The target is an anti-sigma factor antagonist, a type of bacterial protein that helps regulate transcription. The site is an acidic helical stretch near its C-terminus, with exposed hydrophobic side chains among the charges. The binder is a nanobody, and both chains are numbered sequentially, with no antibody numbering scheme.

Target sequence: MKYTVEKTEKYVLFQLHEEKLTSITAPDLKTELVTLNAEGFNNIILNMTDVKYADSSGLSSILIGNRVCNNSGGLFVMCNVNDHVMKLLKISQLDTILTLLPTVEEGIDAVFLHEIQGDLEDEESAE

Starting nanobody: QVQLQESGGGLVQAGGSLRLSCAASGRTEGINIMGWYRQAPGKERELVATIGLYGLTYYADSVRGRFTIARDNAKNTVYLQMNSLNPEDTAVYYCNAVEQYRPSSKRYRYWGQGTQVTVSS

All structures and binding effects here are computed, not measured, and may be mistaken. Each step makes substitutions in the parent, the best design so far.

## Step 1: L53Y and L56S

Q: In CDR2, L53 and L56 hydrogen-bond through their backbones to target D109, and L56 also rests against target L101 and A110. Would L53Y with L56S make the binder better?

A: Probably not; it looks far worse, with no reliable docking. Serine may be too small and polar to replace L56, though the tyrosine could share the blame.

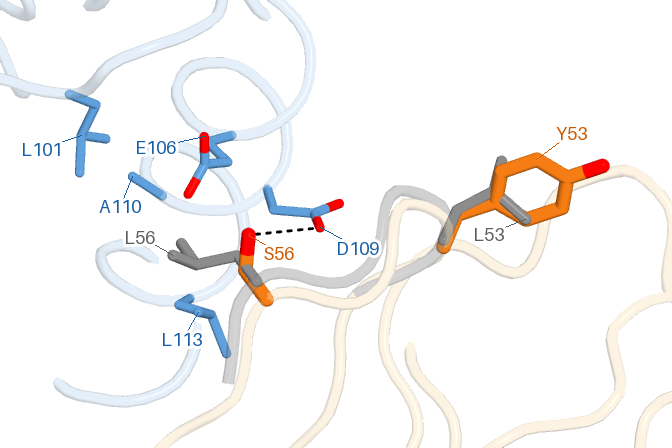
L53Y and L56S near target L101, D109 and A110, with old side chains gray, new ones orange and target residues blue. In every panel, a dashed line is a polar contact in that particular model; the text counts only contacts that most of the models share.

## Step 2: E29S and Y101F

Q: E29 in CDR1 has no steady target contact, while Y101 in CDR3 leans on target F112. How do E29S and Y101F affect binding?

A: Predicted strength decreases. S29 stays clear, F101 keeps the F112 contact, and binder Q100 now reaches target K10. These contacts don't explain the drop.

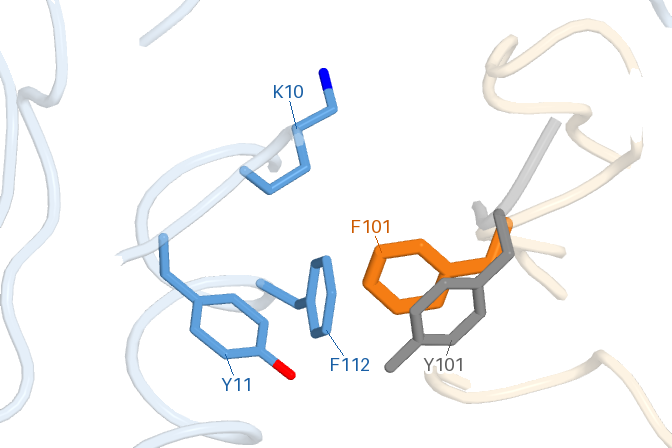
Y101F beside target K10, Y11 and F112.

## Step 3: I33Q, G52Y, Y54H and L56N

Q: I33 in CDR1 touches target F112, L113 and I116. In CDR2, G52 grazes target D109, Y54 lies along target E105, I108 and D109, and L56 covers target L101 and A110. Can I order I33Q, G52Y, Y54H and L56N without losing binding?

A: No, predicted binding drops sharply, and no convincing complex forms. Polar replacements at hydrophobic contacts and added bulk at 52 are both plausible causes.

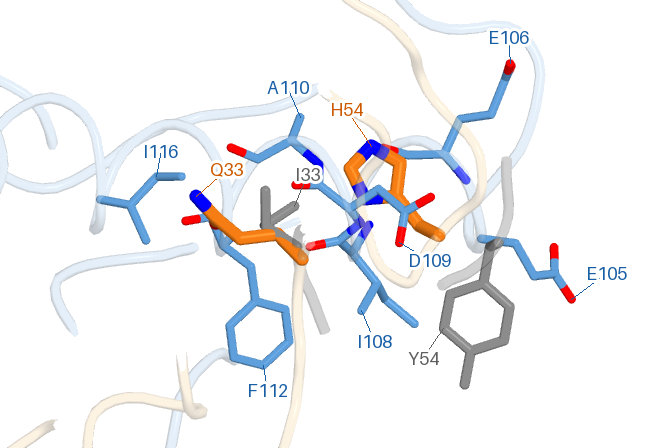
I33Q and Y54H overlaid on the parent's pose, near target E105, D109, F112 and I116.

## Step 4: G55W and L56M

Q: G55 and L56 both offer backbone hydrogen bonds to target D109, with the leucine against target L101 and A110. Do G55W and L56M make a better binder?

A: No, a worse one, as modelled. The backbone bonds survive, but W55 adds no contact and M56 trades target A110 for E106. Branched leucine may fit this patch better than flexible methionine, although neither substitution is isolated.

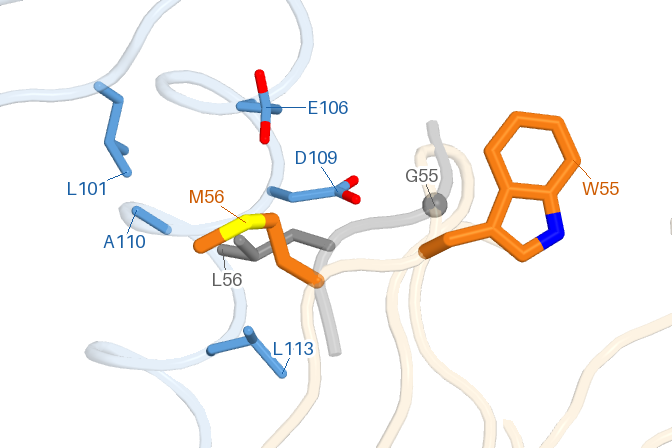
G55W and L56M near target L101, E106, D109 and A110.

## Step 5: N32T, Q100E, R102P and P103Y

Q: N32 in CDR1 and Q100 in CDR3 touch target F112, and Q100 hydrogen-bonds to target E115. R102 only brushes target E9, and P103 has no steady partner. Would N32T, Q100E, R102P and P103Y improve the binder?

A: Probably, yes, and this becomes the parent. T32 and E100 retain F112, and E100 forms a salt bridge with target K10, despite the like charge of E115 nearby. P102 nestles against target T8 and Y11 and pairs backbone to backbone with E9. Y103 touches target T8 and hydrogen-bonds to E6. The gain likely comes from CDR3 gripping the target's N-terminal strand and loop, but no single substitution can claim it.

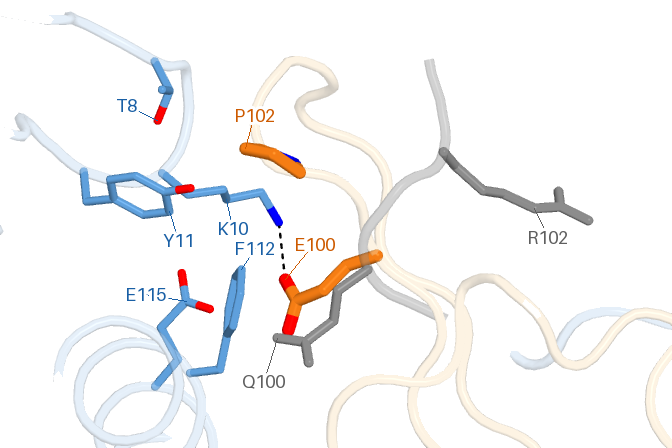
R102P and Q100E near target T8, K10, Y11 and E115, with the old binder overlaid on the new pose.

## Step 6: L53E and G55H

Q: L53 and G55 in CDR2 engage target D109 through backbone hydrogen bonds. What do L53E and G55H do to binding?

A: Computed strength increases, and both carry forward. E53 and H55 make the same backbone bonds, so the contacts leave the gain unexplained. Main-chain bonding may be why such different side chains are tolerated.

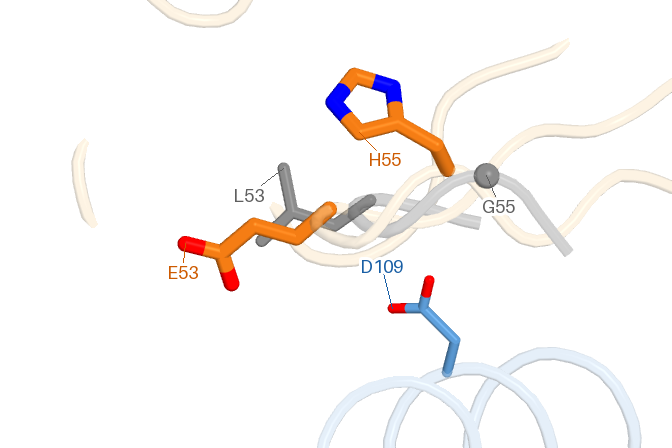
L53E and G55H around target D109.

## Step 7: I33V

Q: I33 in CDR1 sits on the hydrophobic patch of target F112, L113 and I116. Can I order I33V without worrying about binding?

A: Yes, binding is expected to improve, and V33 joins the parent. It keeps F112 and L113 but gives up I116. Valine is still branched and hydrophobic, and being smaller may let the surrounding loops settle more comfortably.

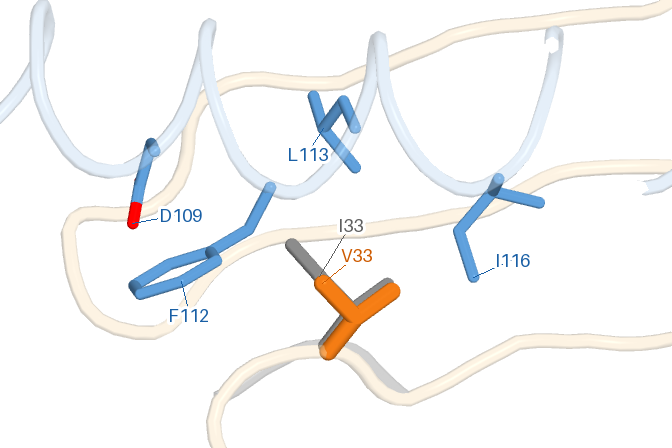
I33V beside target F112, L113 and I116.

## Step 8: Y54M and Y101P

Q: Y54 in CDR2 lies against target E105 and D109, its backbone bonded to D109. Y101 in CDR3 now just skims target K10. Do Y54M and Y101P make a better binder?

A: No, the prediction is far worse. M54 keeps those contacts and adds target E106, while P101 still skims K10. Binder P102, however, loses target T8, E9 and Y11, despite new contacts from binder V33 and V98 to target I116 and from binder S104 to target K10. Consecutive prolines may distort CDR3, and losing the ring at 54 may also hurt.

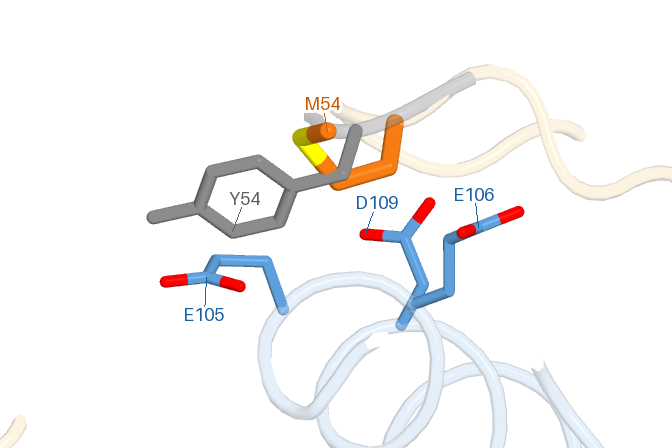
Y54M beside target E105, E106 and D109.

## Step 9: Y54A, L56F, Y103K and S105A

Q: In CDR2, Y54 meets target E105 and D109, and L56 fits among target L101, D109, A110 and L113. In CDR3, Y103 engages target E6 and T8, while S105 grazes target E9 and K10. Would Y54A, L56F, Y103K and S105A help?

A: Probably not; it looks much worse, and its placement is uncertain. Removing both tyrosines and enlarging L56 could disturb both loops at once.

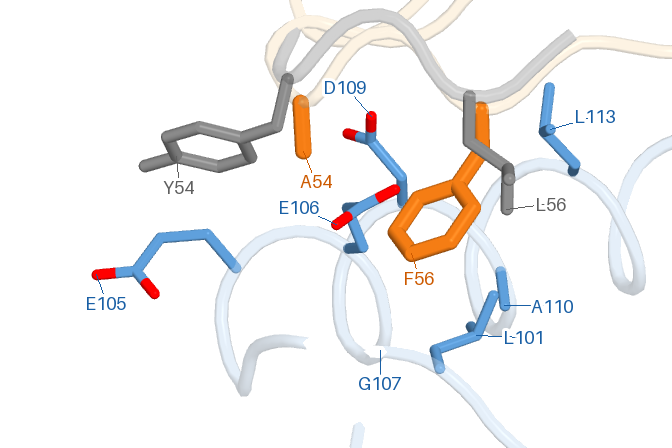
Y54A and L56F overlaid on the parent's pose, near target L101, E105, D109 and L113.

## Step 10: G52Y

Q: G52 in CDR2 makes only glancing contact with target D109 and L113. What is the impact of G52Y?

A: Predicted binding falls steeply, with no dependable pose. There is probably no room for a ring between loop and helix. This substitution alone could account for step 3.

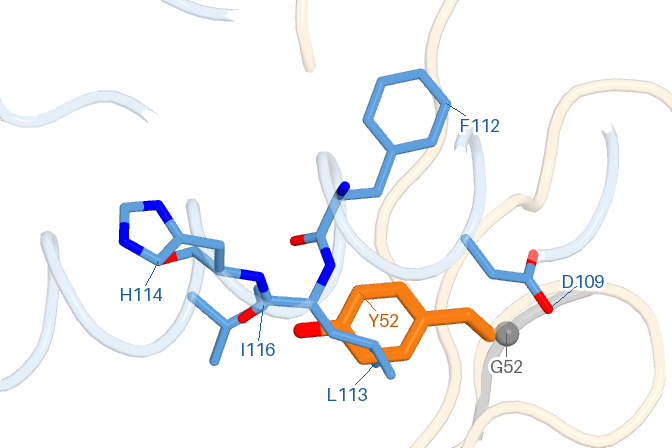
G52Y overlaid on the parent's pose, near target D109, F112 and L113.

## Step 11: T50H, I51L, G52W and R107K

Q: T50, I51 and G52 in CDR2 lightly touch target L113, and G52 also skims D109. R107 in CDR3 forms salt bridges with target E115 and D119. Can I safely order T50H, I51L, G52W and R107K?

A: No, binding likely drops a long way, and the model cannot place the nanobody with confidence. Given step 10, tryptophan at 52 is the leading suspect, so we learn little about the others.

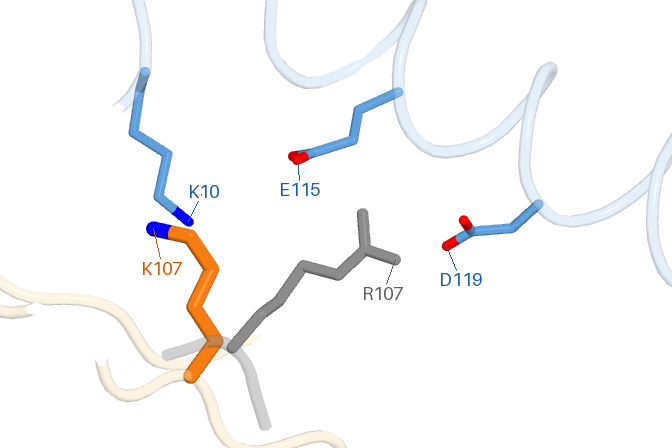
R107K overlaid on the parent's pose, near target K10, E115 and D119.

## Step 12: P102A and R107D

Q: In CDR3, P102 holds target T8, E9 and Y11, while R107 pairs with target E115 and D119. Do P102A and R107D make a better binder?

A: No, it is predicted to be worse. A102 keeps the proline's contacts and adds backbone bonds to target T8 and K10, and binder V33 regains target I116. But D107 loses the salt bridges and brings a negative charge near D119, making the charge reversal the likelier cause.

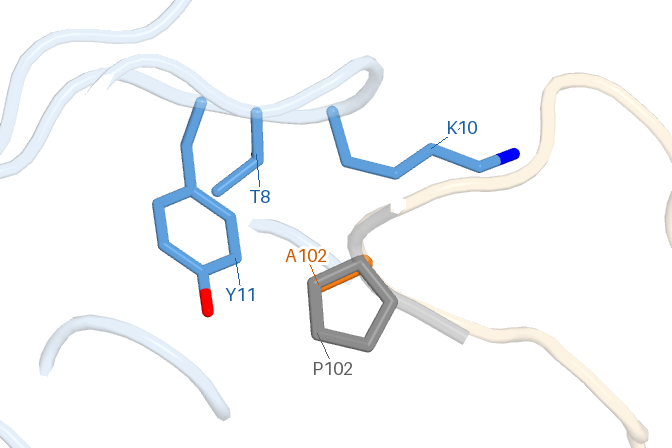
P102A beside target T8, K10 and Y11.

## Step 13: G52N

Q: G52 sits at the edge of contact with target D109 and L113. Would G52N make the binder better?

A: Probably not; it looks far worse and finds no credible pose. Even a modest polar side chain is disfavored, suggesting that CDR2 needs glycine's small size or backbone freedom.

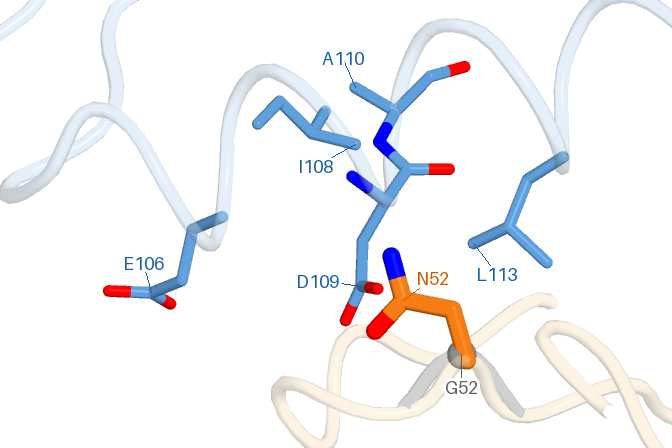
G52N overlaid on the parent's pose, near target D109, A110 and L113.

## Step 14: Y58K, E100Q, P102R and Y103F

Q: Y58 in CDR2 rests on target Q117. In CDR3, E100 pairs with target K10, P102 holds target T8, E9 and Y11, and Y103 bonds to target E6. How do Y58K, E100Q, P102R and Y103F affect binding?

A: Modelled strength decreases. K58 hardly reaches Q117, Q100 loses the salt bridge, and F103 lacks the hydroxyl for E6, while R102 keeps the proline's contacts. Binder V33 and V98 gain target I116, and binder Y37 replaces L47 on target L120. The lost polar bonds plausibly contribute, but their shares are unknown.

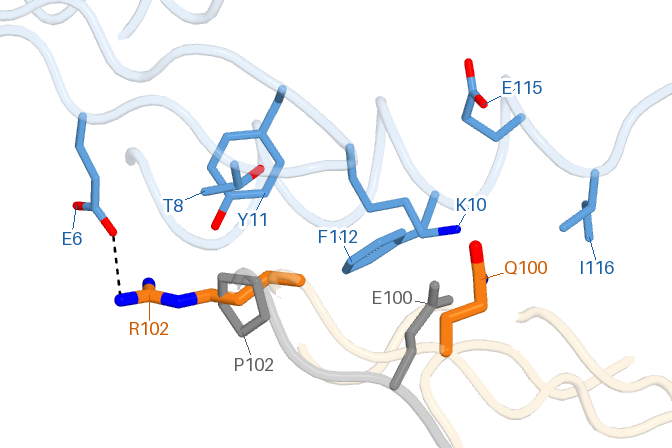
P102R and E100Q near target T8, K10, Y11 and F112.

## Step 15: G52L and Y54Q

Q: In CDR2, G52 brushes target D109 and L113, and Y54 covers target E105 and D109. Can I order G52L with Y54Q and keep binding?

A: No, expected binding plunges, and no trustworthy complex emerges. Crowding at 52 fits the earlier steps, though removing the tyrosine may matter too.

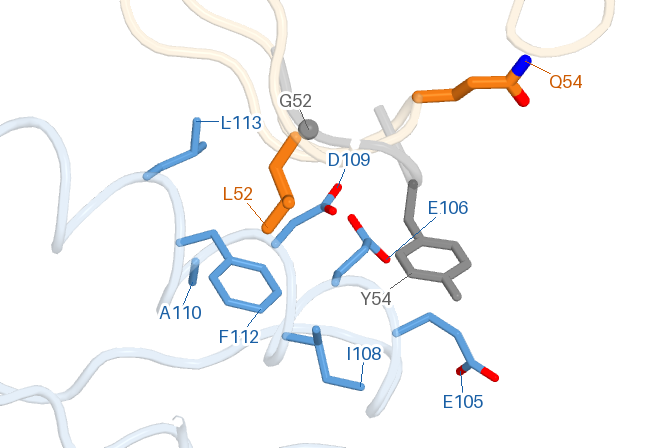
G52L and Y54Q overlaid on the parent's pose, near target E105, D109 and L113.

## Step 16: Y54L

Q: Y54 lays its ring against target E105 and D109 and bonds to D109 through its backbone. Does Y54L make a better binder?

A: No, a far worse one in the prediction. L54 keeps those contacts and adds target E106, but the pose shifts. Binder H55 and L56 lose their backbone bonds to D109, and framework L47 leaves target L120. The flat ring probably helps seat CDR2, consistent with every variant that replaces it faring badly.

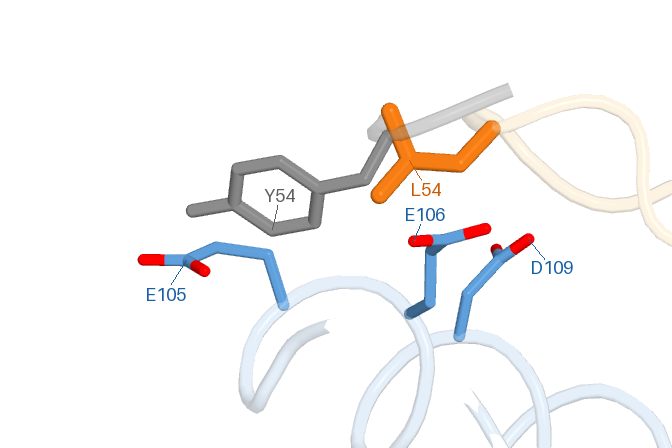
Y54L beside target E105, E106 and D109.

## What this target wants

The best design comes from step 7 and carries N32T, I33V, L53E, G55H, Q100E, R102P and P103Y. It is predicted to bind far better than the start, with a confidently modelled interface.

Final nanobody: QVQLQESGGGLVQAGGSLRLSCAASGRTEGITVMGWYRQAPGKERELVATIGEYHLTYYADSVRGRFTIARDNAKNTVYLQMNSLNPEDTAVYYCNAVEEYPYSSKRYRYWGQGTQVTVSS

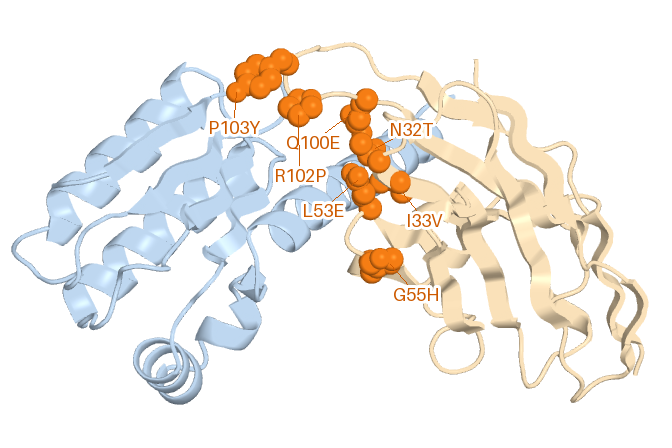
The final complex, with the target pale blue, the binder pale orange and changed side chains as orange spheres.

The predictions favor a CDR2 whose backbone, from 53 to 56, hydrogen-bonds to target D109. They favor glycine at 52, tyrosine at 54 and, less directly, leucine at 56 against target L101, A110 and L113. In CDR1, compact T32 and V33 cover target F112, with the valine also on L113.

In CDR3, the favored combination is acidic E100 for target K10, P102 against the target's T8 to Y11 loop, and Y103 with its hydroxyl toward target E6. Basic R107 and R109 complement target D119, with R107 also reaching E115.

The predictions argue most clearly against adding a side chain at 52 or replacing the tyrosine at 54. Evidence from combined substitutions also discourages a polar residue at 56, proline at 101 and a negative charge at 107.